Changing a minibinder against a response regulator receiver protein

The target was a response regulator receiver protein from Alphaproteobacteria, possibly a single domain of it: MSGARVLLVEDEPIIAMNIEQLCREHGAADVMTVASFEALVPDILDAGKISTAILDIRLSDQWTDDFARLLQDRRIPFIFATGYAAGHQVFEPFAGIRIVEKPYNENDLIEALAAVWSGSLDPA

The starting binder had 78 residues: PLEEFRKARRLFAKIVQGQADEKDFEEFREALKKVVEGIGEPFYLLERPLELLKNPSEEIKAKWERFLKYLEKKIKNQ

Predicted starting complex, target first:
Amino acid sequence: MSGARVLLVEDEPIIAMNIEQLCREHGAADVMTVASFEALVPDILDAGKISTAILDIRLSDQWTDDFARLLQDRRIPFIFATGYAAGHQVFEPFAGIRIVEKPYNENDLIEALAAVWSGSLDPA
Amino acid sequence: PLEEFRKARRLFAKIVQGQADEKDFEEFREALKKVVEGIGEPFYLLERPLELLKNPSEEIKAKWERFLKYLEKKIKNQ
Repeated sequence: MSGARVLLVEDEPIIAMNIEQLCREHGAADVMTVASFEALVPDILDAGKISTAILDIRLSDQWTDDFARLLQDRRIPFIFATGYAAGHQVFEPFAGIRIVEKPYNENDLIEALAAVWSGSLDPA
Repeated sequence: PLEEFRKARRLFAKIVQGQADEKDFEEFREALKKVVEGIGEPFYLLERPLELLKNPSEEIKAKWERFLKYLEKKIKNQ
């Protein structure tokens, strides 16, 4: 995923450290981590020139589904990385969005992100 | 606990100043491992991030400083 500018929405710092390094090793130009719901505001997408995202559906005690809808509206490709089961009803509005369940396999996570990133670059 | 964290802090200072040798890095890794496992967190997630500390950019130094501050808070909240 060469040149990707990745938004990582993750409030567990040890998980964030791991995912940030995985992205860097696979060609990400930058990783911006947001660890609090208060910082998860629309302006970060433009400020960071965000091109793809990894989003936990739950950040502390808040659902991030509104932000996930914003990513869809902006046509920013993303995956979920979450401790919630893929069948949970919160994911019903997000048919077709890849969900990586925690605890994750590092290769599965990065392959999922690379797939949505390369798919968004594919000319139709 | 706190003693291993303070050791990790001293060694981190050497690493970011470019004054750490391989033995200093290994001591940092072992002290950090004891801290992380002592609070019940999976140290293996840090194996890849630790490689960046062998020649860290200013951005990486800052990310690690924030992470060490997080660990300190977790220890105090035990």

The site lay mainly along one target helix, with hydrophobic Pro13, Ile14, Ile15 and Met17 followed by polar Asn18 and Gln21 and charged Glu20, Arg24 and Glu25. The binder met it chiefly with its third and fourth helices. All structures and binding outcomes here were computed rather than measured. Each trial altered the incumbent, the best design so far, and only improvements were carried forward.

Trial 1 evaluated Glu41Trp with Phe67Tyr, which greatly hurt predicted binding. Binder Glu41 had touched target Ile14, while Phe67 had covered target Pro13, Ile14 and Met17. The variant could not be placed reliably. A hydroxyl may suit that hydrophobic patch poorly, but the bulky tryptophan could also have been responsible.

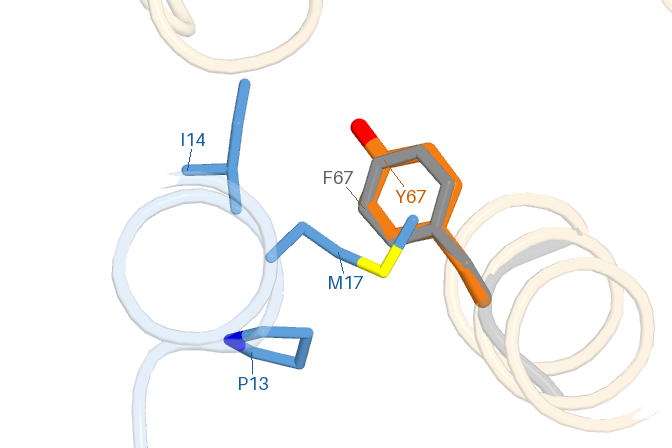
Phe67Tyr laid onto the earlier pose, with the old side chain gray, the new one orange, and target Pro13, Ile14 and Met17 blue. Dashes in these pictures mark polar contacts in a single prediction; the discussion ignores those that don't recur across predictions.

In trial 2, with Phe5Tyr and Leu50Ile, binding was expected to deteriorate. Neither position touched the target consistently before or after, so the contacts did not explain the loss.

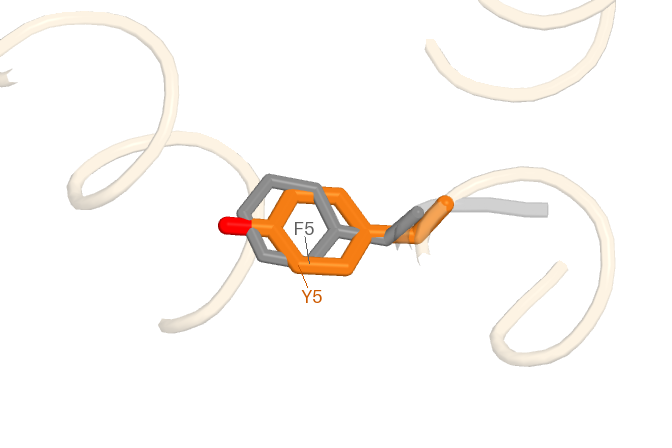
Phe5Tyr, with no target residue close enough to draw.

Trial 3, Arg48His with Phe67Tyr, gave a binder modelled as far looser than the incumbent. Binder Arg48 had lain against target Gln21 and Leu22 and formed salt bridges with Glu25 and Glu106. Histidine is shorter and mostly neutral, but no dependable pose emerged, and its effect could not be separated from the tyrosine's.

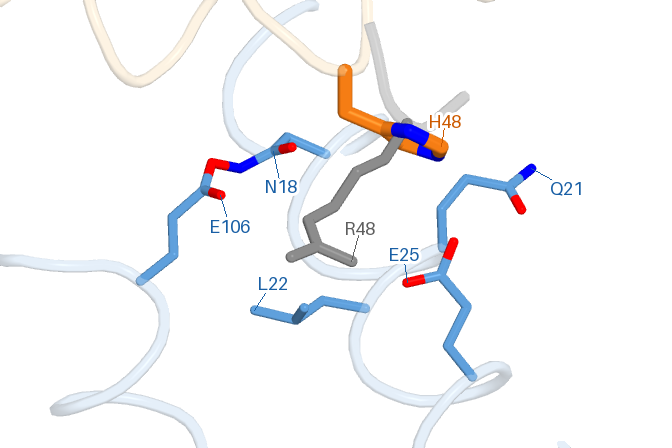
Arg48His with target Gln21, Leu22, Glu25 and Glu106.

Trial 4 tested Pro42Trp with Pro49Gln, which sharply weakened predicted binding. Binder Pro42, in a loop, had grazed target Ile14, and Pro49 had rested on target Met17. The variant's placement was uncertain. Replacing two rigid prolines may have altered how the third helix was presented.

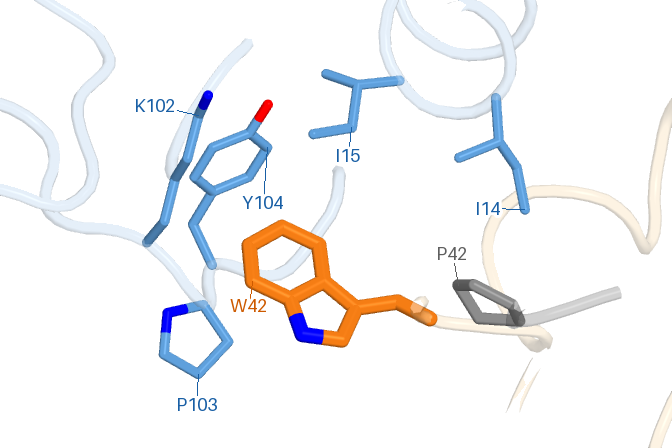
Pro42Trp with target Ile14, Ile15, Pro103 and Tyr104.

For Lys63Arg with Trp64Phe, in trial 5, computed binding deteriorated greatly. In the binder's fourth helix, Lys63 had paired with target Glu20 and Trp64 had covered target Met17. No reliable pose remained, although both changes preserved the general character of the side chain.

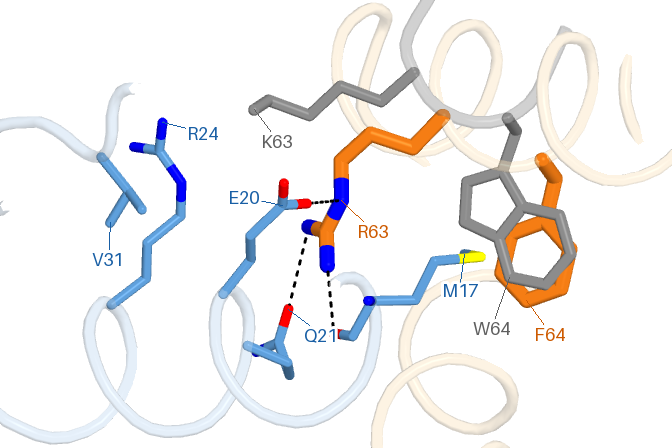
Lys63Arg and Trp64Phe with target Met17, Glu20 and Arg24.

The trial 6 variant, Arg48Asn with Leu52Tyr, was predicted to be much looser than the incumbent. Both original side chains had touched target Gln21, and the new complex could not be modelled with confidence. Asparagine cannot form arginine's salt bridges, and tyrosine may have crowded the surface.

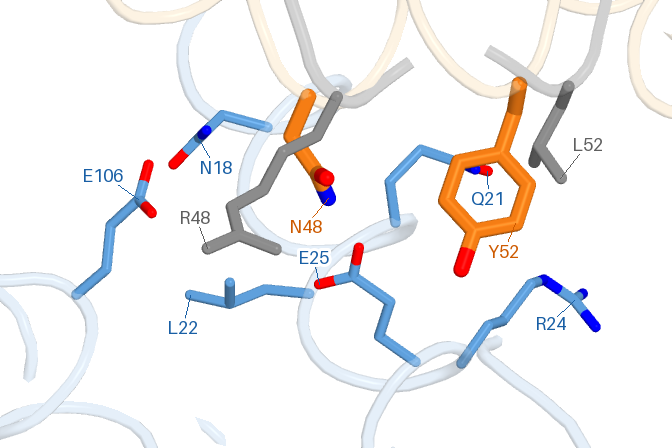
Arg48Asn and Leu52Tyr with target Gln21, Arg24, Glu25 and Glu106.

Trial 7 evaluated Arg48Met with Glu59Asp, which neither helped nor hurt predicted binding. Binder Met48 gave up the salt bridges and met target Met17, Asn18 and Gln21, while Asp59 sat near the like charge of target Glu20. The pose shifted, bringing binder Leu52 and Ile60 onto target Met17, which perhaps compensated. The starting design remained the incumbent.

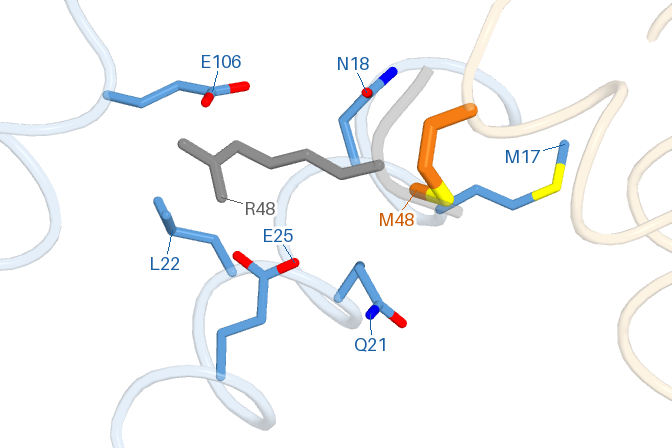
Arg48Met with target Met17, Asn18, Gln21, Glu25 and Glu106.

With Phe67Leu alone, in trial 8, binding was expected to improve. Leucine kept the contact with target Met17 but left Pro13 and Ile14, and binder Val36 now reached target Ile14. The smaller hydrophobic side chain may have let the helices settle more comfortably. This variant became the incumbent.

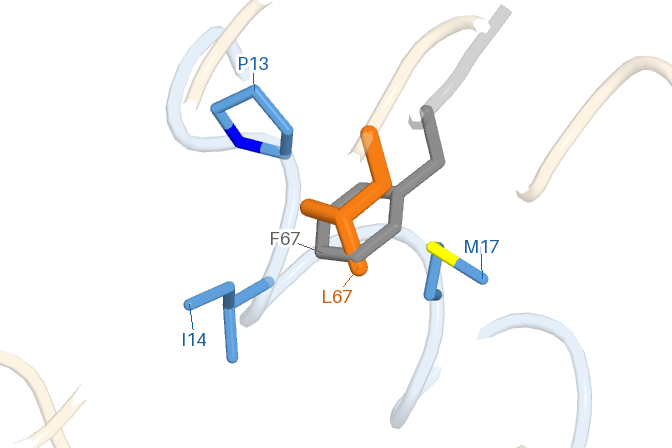
Phe67Leu with target Pro13, Ile14 and Met17.

Trial 9, Glu51Arg with Lys63Arg, gave a binder modelled as tighter than the incumbent, and both changes were kept. Binder Arg63 retained the salt bridge to target Glu20 and added contact with Met17, while Arg51 brushed target Glu25 and Pro49 gained target Asn18. Either change could have helped. Arginine's acceptance at 63 cast suspicion on Trp64Phe in trial 5.

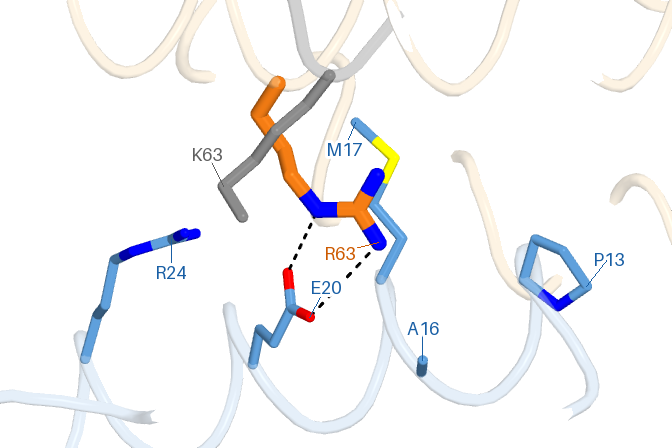
Lys63Arg with target Met17, Glu20 and Arg24.

Trial 10 tested Pro49Ala with Ile60Ala, which left predicted binding about the same and were not kept. Binder Ala49 still touched target Met17, though no longer Asn18, and position 60 lost a marginal contact with target Arg24. Proline was apparently not essential at 49.

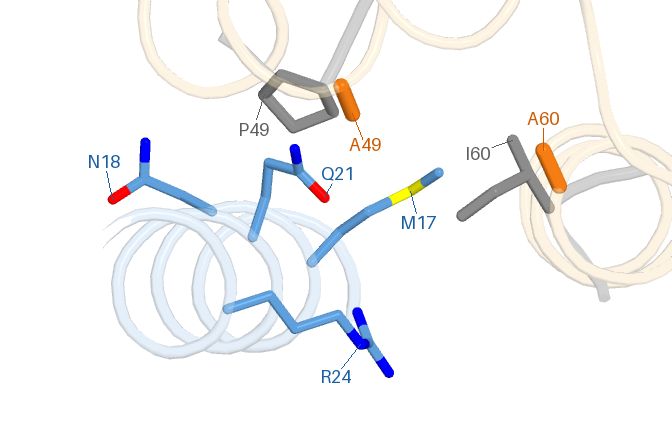
Pro49Ala and Ile60Ala with target Met17, Asn18 and Arg24.

For Lys54Tyr, in trial 11, computed binding persisted essentially unchanged, and the incumbent stayed. Neither side chain made lasting contact with the target, although binder Arg48 moved its packing from target Glu25 to Glu106.

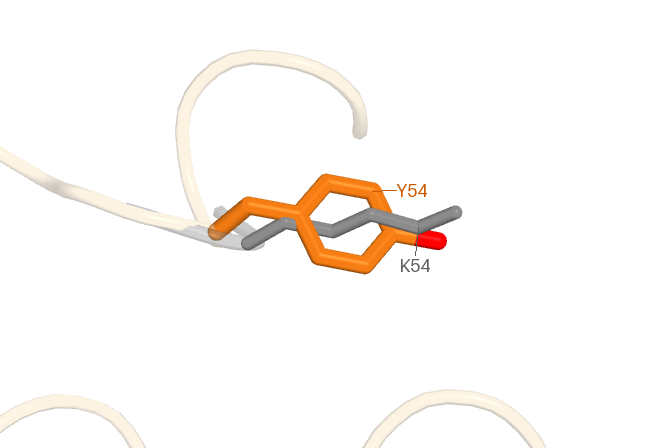
Lys54Tyr, with no target residue near enough to show.

The trial 12 variant, Pro49Gln with Leu67Tyr, was predicted to be far looser than the incumbent. Binder Gln49 formed hydrogen bonds with target Asn18 and the Met17 backbone, and Tyr67 reached target Pro13 and Ile14. However, binder Val36 and Glu41 left target Ile14, and Leu45 left target Ile15. The new contacts seemingly could not repay the packing that was lost.

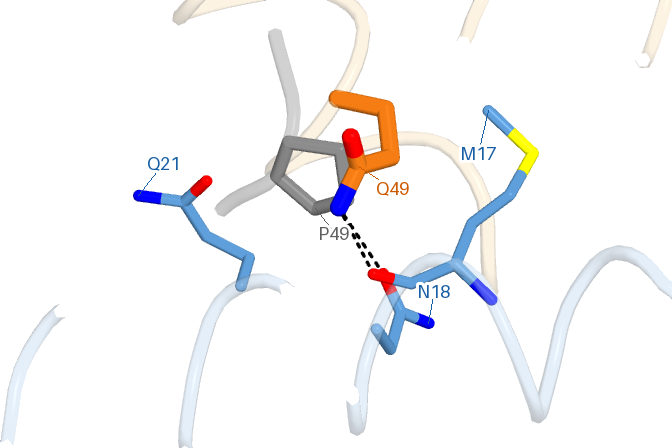
Pro49Gln with target Met17, Asn18 and Gln21.

Trial 13 evaluated Asp21Ser with Leu52Ala, which helped predicted binding and produced a new incumbent. Binder position 21 had no steady target contact, and Ala52 still touched target Gln21. Target Arg24 gained a salt bridge from binder Glu59 and packing from Ile60. Less bulk at 52 may have allowed this, though removing the aspartate's charge could also have mattered.

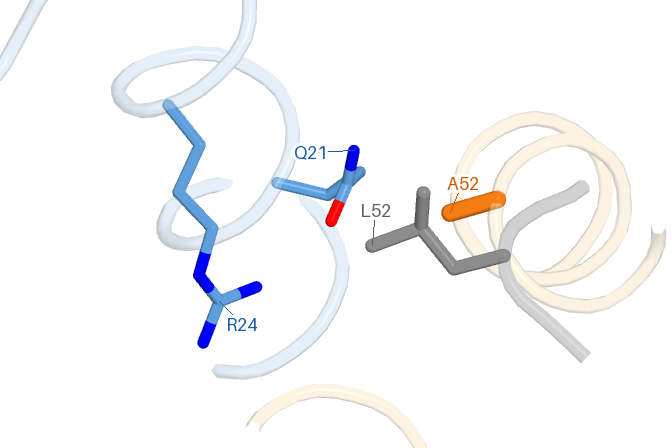
Leu52Ala with target Gln21 and Arg24.

With Leu45Ser, in trial 14, binding was expected to deteriorate. Binder Leu45 had contacted target Ile14, Ile15 and Asn18, with a backbone hydrogen bond to the last. Serine lost that bond and the Ile15 contact, and the incumbent's salt bridge from binder Arg51 to target Glu25 disappeared. A small polar group probably covered the isoleucines poorly.

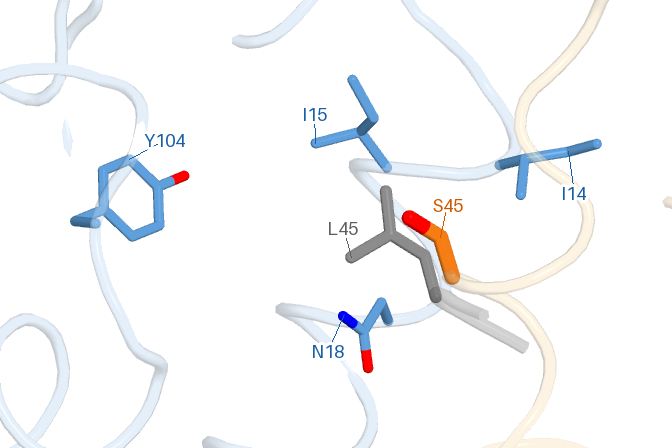
Leu45Ser with target Ile14, Ile15, Asn18 and Tyr104.

Trial 15, Leu45Ala with Arg48Lys, gave a binder modelled as much looser than the incumbent. Binder Lys48 kept both salt bridges, but Ala45 no longer reached target Ile15, which binder Pro42 now touched, and binder Arg51 again lost its bridge. The resemblance to trial 14 suggested a cost from shortening position 45, without clearing the lysine.

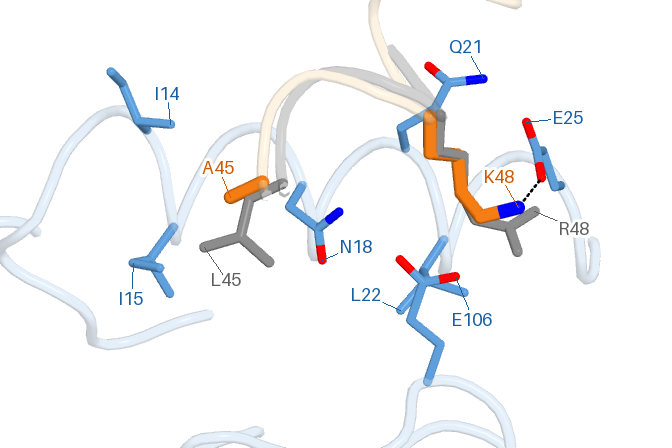
Leu45Ala and Arg48Lys with target Ile14, Ile15, Glu25 and Glu106.

Trial 16 tested Leu45Thr with Leu46Phe, which severely hurt predicted binding. Both binder leucines had rested on target Ile14, and the variant had no trustworthy pose. Less hydrophobic reach at 45, more bulk at 46, or both may have disrupted the fit.

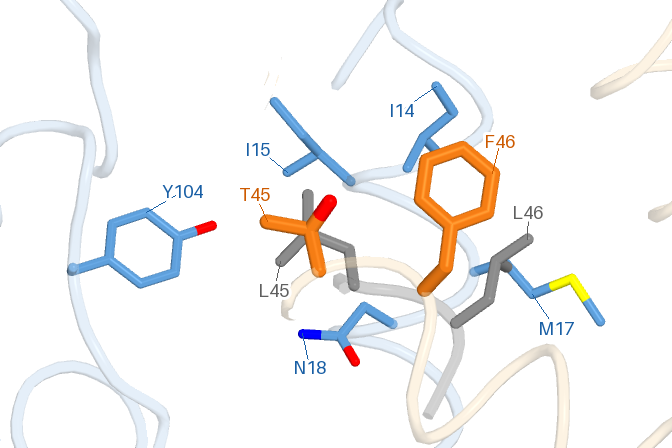
Leu45Thr and Leu46Phe with target Ile14, Ile15, Met17 and Asn18.

For Ala52Leu with Arg63Lys, two reversions made in trial 17, computed binding deteriorated. Binder Lys63 kept its bridge to target Glu20 but lost Met17 and sat near the positive Arg24, which also lost contact with binder Ile60. Since binder Ser21 and Arg51 remained, at least one of Ala52 and Arg63 appeared to contribute in its own right.

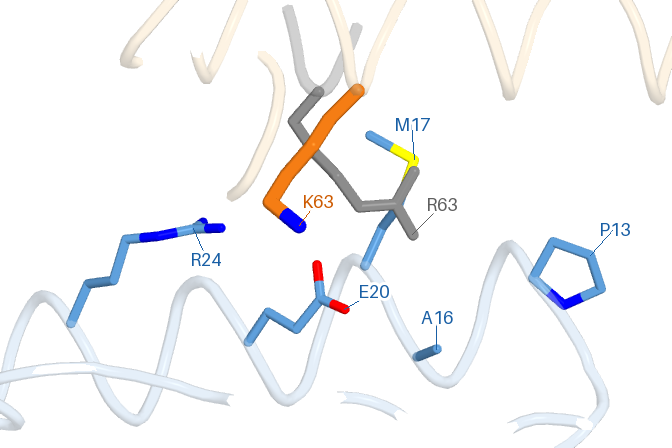
Arg63Lys with target Met17, Glu20 and Arg24.

The trial 18 variant, Arg48Tyr, was predicted to be looser than the incumbent. Tyrosine preserved packing against target Gln21, Leu22 and Glu25, but a hydrogen bond to Glu25 replaced the salt bridges to Glu25 and Glu106. This single change suggested that charge mattered at binder position 48 in this pose.

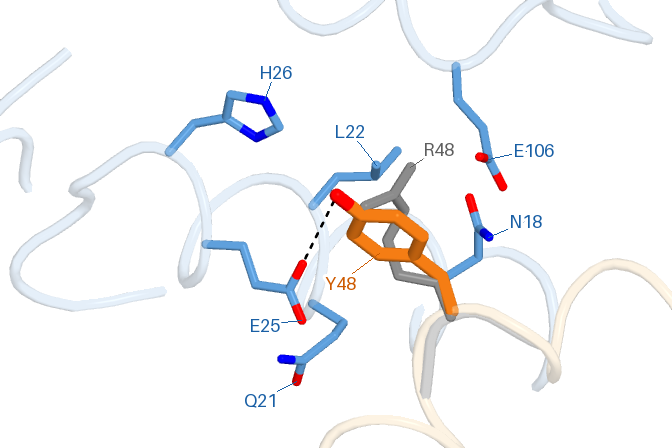
Arg48Tyr with target Gln21, Leu22, Glu25 and Glu106.

The best design came from trial 13 and was predicted to bind far better than the start, with a confidently modelled interface. It carried Asp21Ser, Glu51Arg, Leu52Ala, Lys63Arg and Phe67Leu: PLEEFRKARRLFAKIVQGQASEKDFEEFREALKKVVEGIGEPFYLLERPLRALKNPSEEIKARWERLLKYLEKKIKNQ

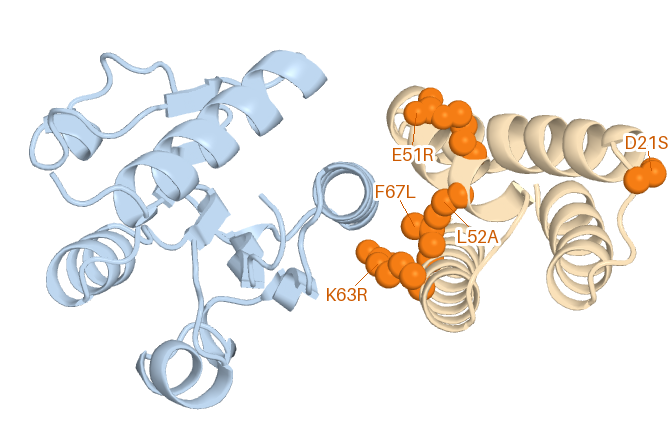
The final complex, with the target pale blue, the binder pale orange and the changed side chains as orange spheres.

The predictions favored hydrophobic cover of the appropriate size: binder Leu45 on target Ile14 and Ile15, Leu46 and Val36 on target Ile14, and Trp64 and Leu67 on target Met17. Leucine outperformed phenylalanine at binder position 67, and either proline or alanine served at 49. Around this core they favored complementary charges, with binder Arg48 facing target Glu25 and Glu106, Arg51 facing target Glu25, Arg63 facing target Glu20, and Glu59 facing target Arg24, alongside a small residue at 52.

They argued against short or polar side chains at binder position 45, and against losing the charge at 48, which was tolerated only with methionine in a shifted pose. Tyrosine at 67, glutamine at 49 and phenylalanine at 46 or 64 also merited caution, although each was tried only alongside another change.